Antibody replacements on the helical face of a YppE family protein

A lysine sat among the helices of this site, with acidic neighbors, an arginine and a phenylalanine nearby. The target was a YppE family protein from Cytobacillus, possibly one domain of it, and the binder was an antibody Fv.

Target sequence: MSKYKELYDLSIYLLECNDKSLRQLESIKNEEGYEPDFFHAVKPFADKVHEALKEWKKLSLEWIKEQHPKYIYQMQIDTAYENIELVTVQSFYQDTRIKKFKDMHQSIQYLLQSIIEQINERNGAQL

Starting antibody: VH: EVQLVQSGAEVKKPGESLKISCKGSGYFLEDVSIHWVRQAPGQRLEWMGSISVFIRVPAYNQKFKDRFVFSLDTSVSTAYLQISSLKAEDTAVYYCARGPRLPLDYWGQGTTVTVSS VL: DIQMTQSPSSVSASVGDRVTITCSASQGIQHFLNWYQQKPGKAPKLLIYHAHFLQSGVPSRFSGSGSGTDFTLTISSLQPEDFATYYCQYHYLDRLTFGGGTKLEIK

The predicted pose of the binder on its target:
């Protein structure tokens, strides 16, 4: 098995969560009468993402230390951590500034895709 | 163990509606996506779309955005596919599948739908 | 939209043969290519995900390779239970496209 399979799987999960968050915000932006459902939607989703995000950060920093990936540094991990927490919650609120949200979304997507690609390139085949 | 169990075969006439159920066991539908895939007789697998538990926005393949509605009832761990205004070309086997972190790794057994006059 | 083309559309082979099935994407899809096996009257079963990874419980005679636009599924020593239709699938986020399938028949 790949030593970094869990980091890879969490990166895929967070990439999907980031995409779902954008679709959520775009869907609610013009919805009349929309009210966020904090206890049955916002909090449960944010909590699930946060649990994954903590493990993802720990494993990402270990991977950087051990494998020295190209152009991926701790500062980008720290920034993505903060941005993922923000977009996860902001995706449920109509007053979110869509342009700033999309900038964070794109930054998250780029980093997660880079991690996924570099882990896959170094594995090359099933371990 | 995770299982997806679908409702039984349906024989319908054009213009009627139906609702296929996909009940999950061995887990509560927490933070998972349920995908719907159809296969007409002798044809390839065709992705119809997906729905997620906490994010209310389903994703539809453009081909299926009109007469096809995905829904969830988390109280009974069940996903639904509703098809309205049935046409003969809707004759197919309909599968539900799960795949939030991995591609579609668990599949229902399929529901055969026959639409004929 | 990304199109997936499989070849051959069918193949006959003997037990013990090495079989290779190919899948081509209309544009680059990196490594986001999966392989499924479907037996008559049954739901598809995931074999290989993300071009290379063997799904749990799948025999080691199955392997996948490729990246970008060209991918292969290889069965190193064909067994009687491997007769089925094999599908490749592009899957990235909420974008999924199945190939047309390859029917593998055992002589």
């Amino acid at each position: 098995m790949s030593k970094y399979k869990e980091l890879y799987d969490l990166s895929i999960y967070l990439l999907e969560c980031n995409d779902k968050s954008l679709r959520q915000l775009e869907s609610i932006k013009n919805e009349e009468g929309y009210e966020p459902d904090f206890f049955h939607a916002v909090k449960p989703f944010a909590d699930k993402v946060h649990e994954a995000l903590k493990e993802w950060k720990k494993l990402s920093l270990e991977w950087i230390k051990e494998q020295h990936p190209k152009y991926i540094y701790q500062m980008q991990i720290d920034t993505a951590y903060e941005n993922i927490e923000l977009v996860t919650v902001q995706s449920f609120y109509q007053d979110t500034r869509i342009k700033k949200f999309k900038d964070m979304h794109q930054s998250i997507q780029y980093l997660l895709q880079s991690i996924i690609e570099q882990i896959n390139e170094r594995n090359g085949a099933q371990l | 163990e995770v299982q997806l169990v679908q409702s039984g075969a349906e024989v319908k006439k054009p213009g009627e509606s139906l609702k296929i159920s996909c009940k999950g066991s061995g887990y509560f539908l927490e933070d998972v996506s349920i995908h719907w895939v159809r296969q007409a007789p002798g044809q390839r697998l065709e992705w119809m779309g997906s729905i997620s538990v906490f994010i209310r926005v389903p994703a539809y393949n453009q081909k299926f955005k009109d007469r096809f509605v995905f829904s969830l009832d988390t109280s009974v761990s069940t996903a639904y596919l509703q098809i309205s205004s049935l046409k003969a070309e809707d004759t197919a086997v309909y599968y539900c599948a799960r795949g939030p972190r991995l591609p579609l790794d668990y599949w229902g057994q399929g529901t055969t739908v026959t639409v004929s006059s | 939209d990304i199109q997936m083309t499989q070849s051959p559309s069918s193949v006959s082979a003997s037990v013990g043969d090495r079989v290779t099935i190919t899948c081509s994407a209309s544009q680059g899809i990196q490594h986001f290519l999966n392989w499924y096996q479907q037996k008559p009257g049954k739901a598809p079963k995931l074999l290989i995900y993300h071009a290379h990874f063997l799904q749990s419980g799948v025999p080691s005679r199955f392997s996948g390779s490729g990246s970008g636009t060209d991918f292969t599924l290889t069965i190193s020593s064909l067994q009687p239970e491997d007769f089925a239709t094999y599908y490749c699938q592009y899957h990235y986020l909420d974008r999924l496209t199945f190939g047309g399938g390859t029917k593998l028949e055992i002589k």

All structures and outcomes here came from computational prediction, and none was measured in a laboratory. HC and LC mark the antibody's heavy and light chains, each numbered sequentially, and residues without either label belong to the target. Each design was compared with the parent, the best design up to that point.

The first design carried LC Y92E, replacing a CDR-L3 tyrosine that rested on Leu15 and hydrogen-bonded to Gln113. Predicted binding was much weaker. No reliable bound arrangement emerged, perhaps because a charged carboxylate made a poor substitute for a ring covering leucine.

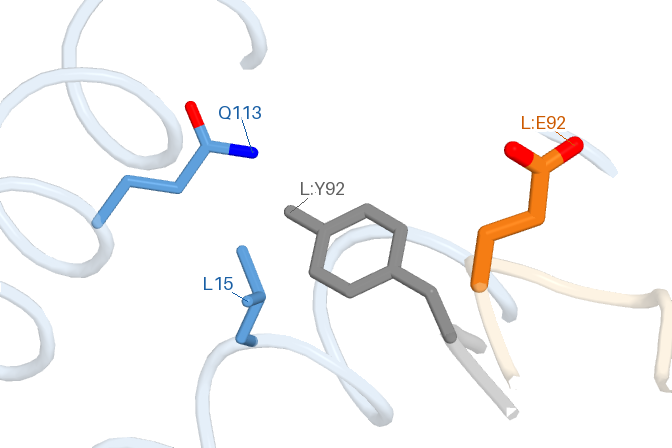
LC Y92E near Leu15 and Gln113, with the old side chain gray, the new one orange and target residues blue. These views use one predicted model apiece and draw its polar contacts as dashes; the text goes by what most predictions agree on, which may be fewer bonds.

HC S52E changed a CDR-H2 serine that hydrogen-bonded to Lys20. This design came out ahead in the prediction and became the parent. The glutamate lay along Lys20 and formed salt bridges with it and Arg23, while HC Phe54 gained contact with Ala41 and Lys48. A longer, acidic side chain probably suited this basic patch, outweighing the loss of the HC Ser33 bond to Lys20 and the LC Phe32 contact with Ile116.

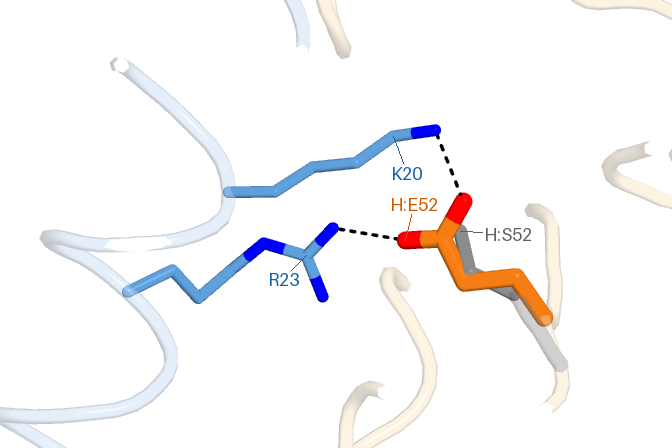
HC S52E with Lys20 and Arg23.

HC I55L moved the branch point of a CDR-H2 side chain lying against Lys20 and Gln24. It was predicted to destabilize the complex and was set aside. Leucine touched the same residues and LC Phe32 regained Ile116, but HC Glu52 lost its salt bridge to Arg23. That loss may have mattered in this parent, though the contacts gave no firm explanation.

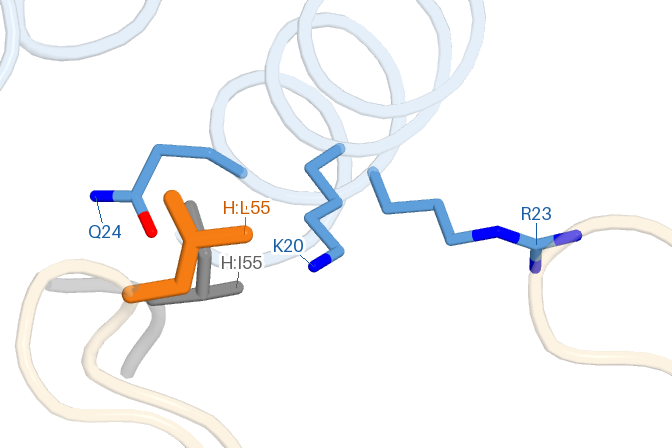
HC I55L beside Lys20, Arg23 and Gln24.

The next design combined HC D31Y, I55E and R56F with LC D94M. In the parent, HC Asp31 paired with Lys48, HC Ile55 touched Lys20 and Gln24, HC Arg56 engaged Gln24, Glu31 and Tyr34, and LC Asp94 sat near the like-charged Asp19. The result was a far poorer predicted binder. HC Tyr31 leaned on Lys48, HC Phe56 on Lys20, Gln24 and Phe45, and LC Met94 on Arg23, while HC Glu55 approached Asp37. Lost salt bridges and new repulsion were plausible causes, but no replacement could be blamed alone.

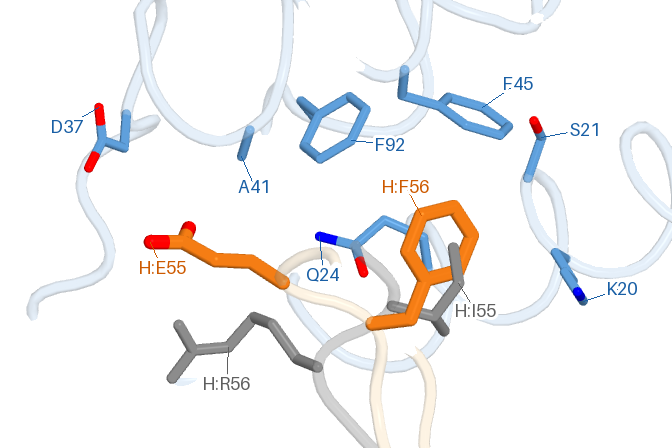
HC R56F and I55E among Lys20, Gln24, Asp37, Ala41 and Phe45.

HC P58D replaced a CDR-H2 proline that only grazed Arg23. Predicted binding was essentially unchanged, so the parent stayed. The aspartate also merely brushed Arg23. Added nonpolar contacts elsewhere may have offset the loss of the salt bridge between HC Glu52 and Arg23.

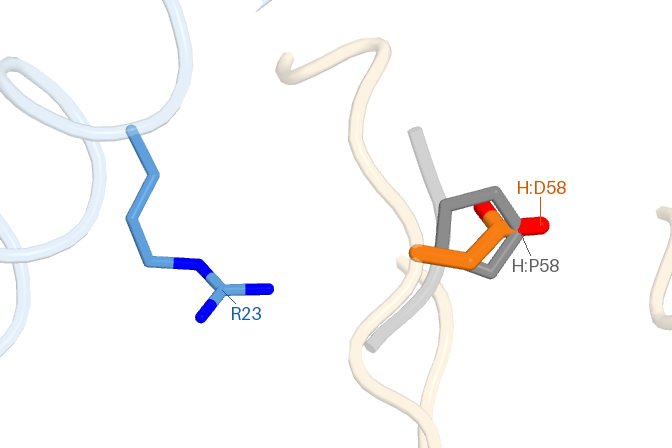
HC P58D near Arg23.

HC I55G removed the side chain that lay against Lys20 and Gln24. The design fell far behind in the prediction, with no dependable binding geometry. Glycine presumably left that surface uncovered and loosened the loop.

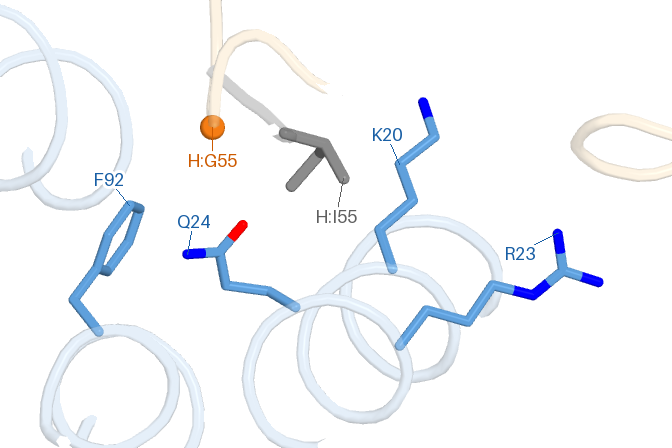
HC I55G with Lys20, Arg23, Gln24 and Phe92.

HC I55L and V57L were then joined by LC H52N and L96S. HC Ile55 touched Lys20 and Gln24, and HC Val57 met Ser27 and made a backbone hydrogen bond to Arg23. LC His52 in CDR-L2 bonded to Asn123, while LC Leu96 had no lasting target contact. The set was predicted to stabilize the complex, and all four were carried forward.

HC Leu55 now reached Phe45 and Phe92 as well as Lys20, and HC Leu57 covered Lys20, Arg23 and Gln24. LC Asn52 hydrogen-bonded to Asn120 and Asn123, and LC Ser96 made no steady contact. Better nonpolar cover and amide pairing probably outweighed the lost salt bridges from HC Glu52 to Arg23 and HC Arg56 to Glu31. Individual credit could not be assigned, but HC I55L, unfavorable alone, evidently behaved differently in this company.

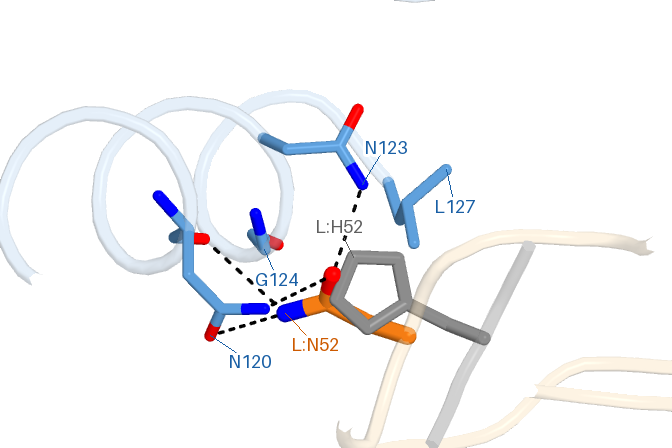
LC H52N beside Asn120, Asn123 and Gly124.

HC R101L replaced a CDR-H3 arginine resting against Tyr13. The design came out level in the prediction and was not adopted. Leucine kept the contact, suggesting that the arginine's hydrocarbon portion served here more than its charge.

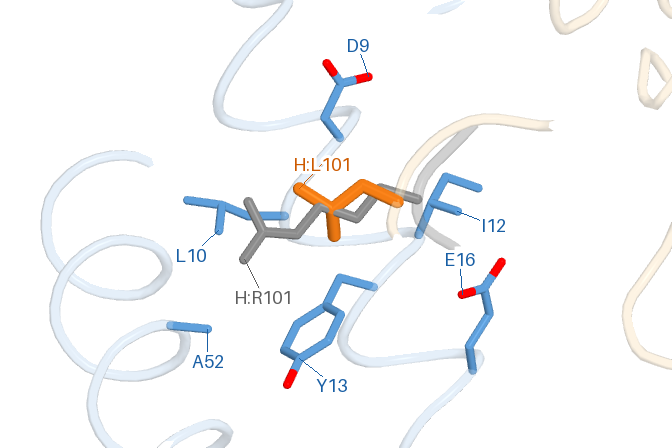
HC R101L near Asp9, Ile12, Tyr13 and Glu16.

HC R101K put lysine in place of that same arginine against Tyr13. Predicted binding was about equal, and the parent was retained. Lysine touched Asp9 as well as Tyr13, but the position seemed content with any of these aliphatic stretches.

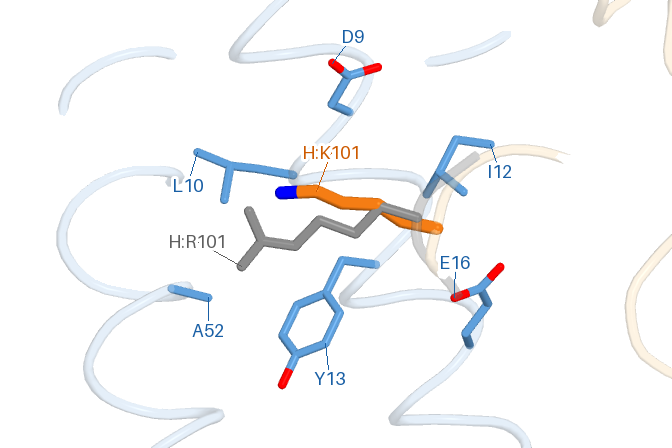
HC R101K near Asp9, Ile12, Tyr13 and Glu16.

Another design combined HC L29F, E52S, L55I and L57V, the latter three restoring starting residues. HC Leu29 had no steady contact, HC Glu52 paired with Lys20, and HC Leu55 and Leu57 together covered Lys20, Arg23, Gln24, Phe45 and Phe92. The combination was predicted to destabilize the complex greatly. The salt bridge vanished, HC Ile55 no longer reached the phenylalanines, and HC Val57 held only Arg23. HC Phe29 found no partner. The thinner CDR-H2 contacts were the likely cause, although the replacements were not separated.

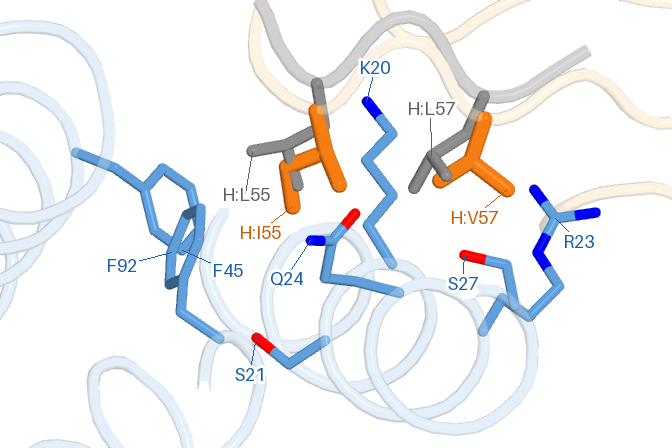
HC L55I and L57V with Lys20, Arg23, Gln24, Phe45 and Phe92.

LC D94T changed a CDR-L3 aspartate that formed a salt bridge with Arg23 but lay close to Asp19. It was a better predicted binder and became the parent. Threonine settled against Arg23 without a charge, so relief from Asp19 repulsion apparently outweighed the lost ion pair. Methionine had also removed this charge earlier, but its companion replacements obscured any effect.

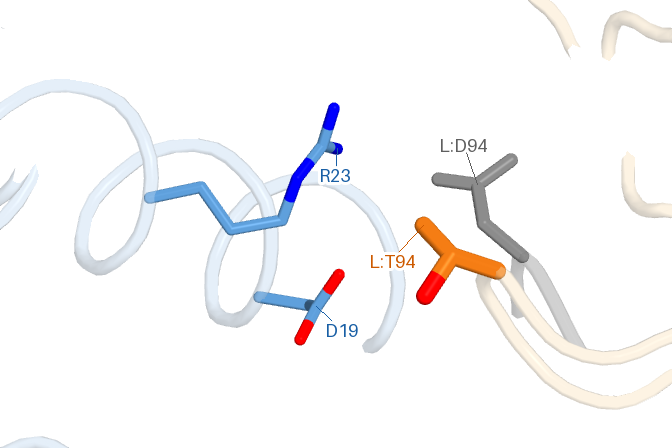
LC D94T with Asp19 and Arg23.

LC L33V shortened a CDR-L1 residue with no persistent target contact. The predicted complex was about as stable as before, and the parent stood. Valine likewise stayed off the target, and a distant new salt bridge between HC Glu30 and Lys48 brought no evident gain.

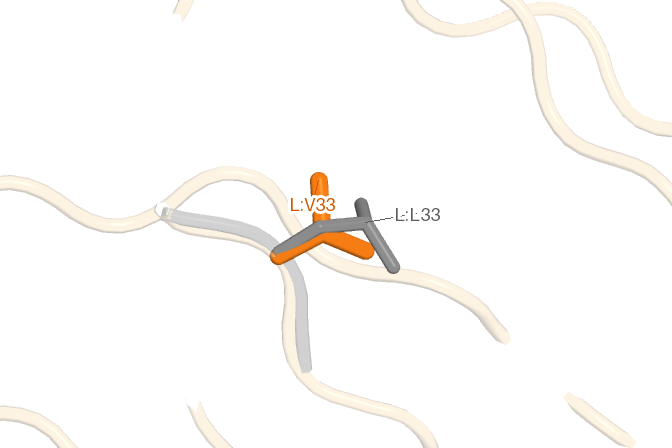
LC L33V, with no target residue close enough to be drawn.

HC E52Q, L57Q and L102N were tried with LC F53V. HC Glu52 paired with Lys20, HC Leu57 lay on Arg23 and Gln24, and HC Leu102 had no steady contact. LC Phe53 in CDR-L2 nestled against Lys5, Tyr8 and Asn123. Predicted binding was far weaker, and no trustworthy complex formed. Losing a charge and nonpolar cover on both chains may have been too much, though the individual costs were unknown.

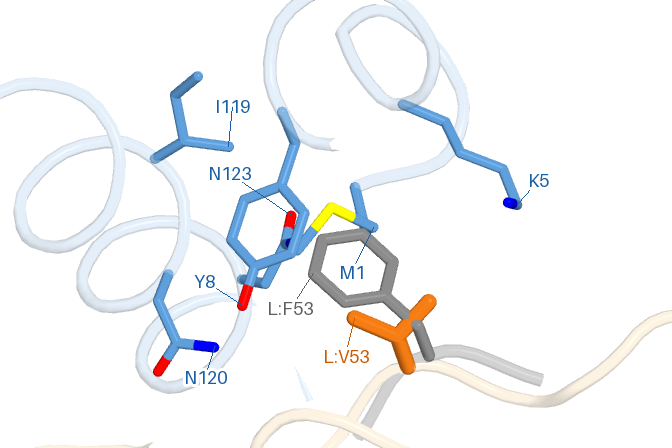
LC F53V near Lys5, Tyr8, Asn120 and Asn123.

HC F54K and L57G accompanied LC N52P and L93S. HC Phe54 sat on Pro44, Phe45 and Lys48, and HC Leu57 on Arg23 and Gln24. LC Asn52 bonded to Asn120 and Asn123, and LC Leu93 lay across Leu15, Glu16 and Asp19. This design came out far behind in the prediction, without a credible bound structure. Any of the changes could have contributed: lysine brought positive charge toward Lys48, glycine and serine removed bulk, and proline could not donate hydrogen bonds.

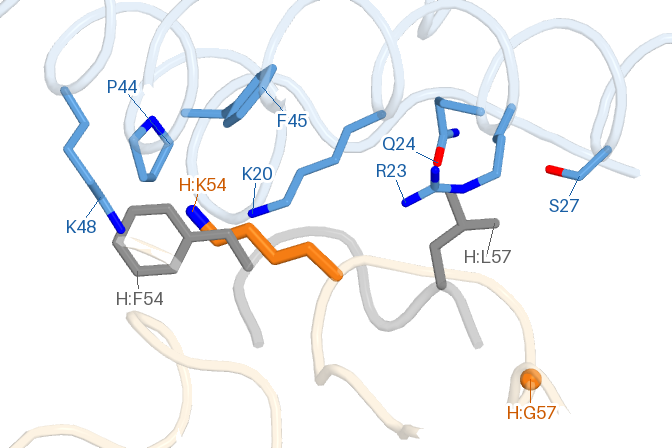
HC F54K and L57G among Arg23, Gln24, Pro44, Phe45 and Lys48.

HC F54N and R101K were combined with LC F32T and Y92F. HC Phe54 covered Pro44, Phe45 and Lys48, while HC Arg101 by now only skimmed the Tyr13 region. LC Phe32 touched Ile116, and LC Tyr92 engaged Leu15 and Gln113. The design was a much poorer predicted binder. HC Asn54 scarcely reached the target, LC Thr32 lost Ile116, and LC Phe92 lost the Gln113 bond and barely met Leu15. HC Lys101 rested on Tyr13 and had been neutral alone, so the aromatic replacements were the likelier causes.

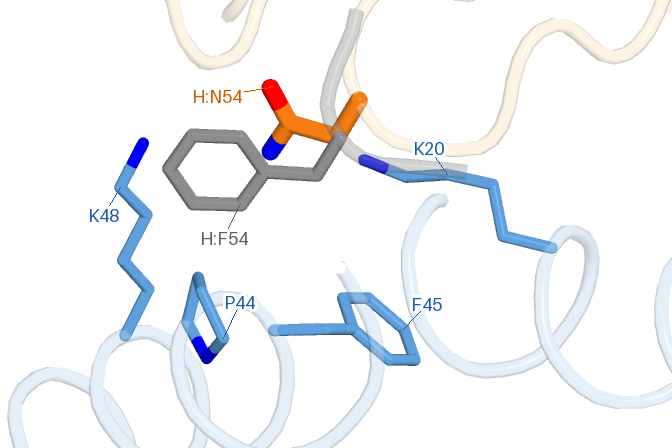
HC F54N near Lys20, Pro44, Phe45 and Lys48.

The best design overall carried HC S52E, I55L and V57L with LC H52N, D94T and L96S. Its interface was modelled with confidence, and its predicted binding was far stronger than that of the starting antibody.

Final antibody: VH: EVQLVQSGAEVKKPGESLKISCKGSGYFLEDVSIHWVRQAPGQRLEWMGSIEVFLRLPAYNQKFKDRFVFSLDTSVSTAYLQISSLKAEDTAVYYCARGPRLPLDYWGQGTTVTVSS VL: DIQMTQSPSSVSASVGDRVTITCSASQGIQHFLNWYQQKPGKAPKLLIYHANFLQSGVPSRFSGSGSGTDFTLTISSLQPEDFATYYCQYHYLTRSTFGGGTKLEIK

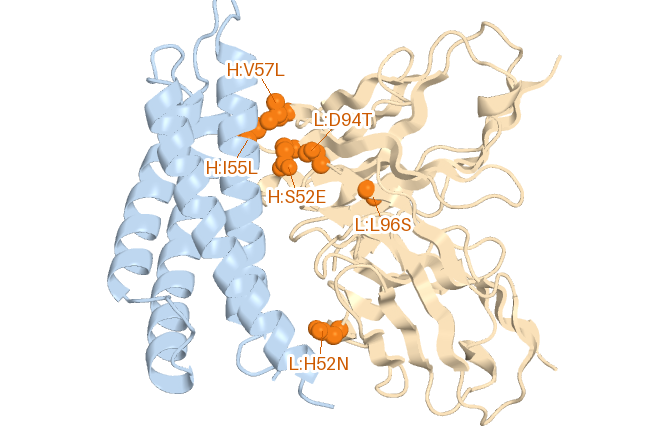
The whole final complex, with the target pale blue, the binder pale orange and side chains differing from the start as orange spheres.

The predictions favored an acidic side chain at HC 52 facing Lys20, a small neutral one at LC 94 between Asp19 and Arg23, and tyrosine at LC 92 against Leu15 and Gln113. HC 55 needed nonpolar bulk, with leucine favored only in a set that included leucine at HC 57.

Grouped replacements gave less certain support to phenylalanine at HC 54 over Pro44 and Phe45, aromatic rings at LC 32 by Ile116 and LC 53 by Tyr8, leucine at LC 93 by Leu15, and asparagine at LC 52 beside Asn120 and Asn123. HC 58, HC 101 and LC 33 tolerated the replacements tried alone. The predictions disfavored acids at LC 92 or near Asp19, glycine at HC 55, and trading several aromatic or leucine contacts for smaller or polar side chains.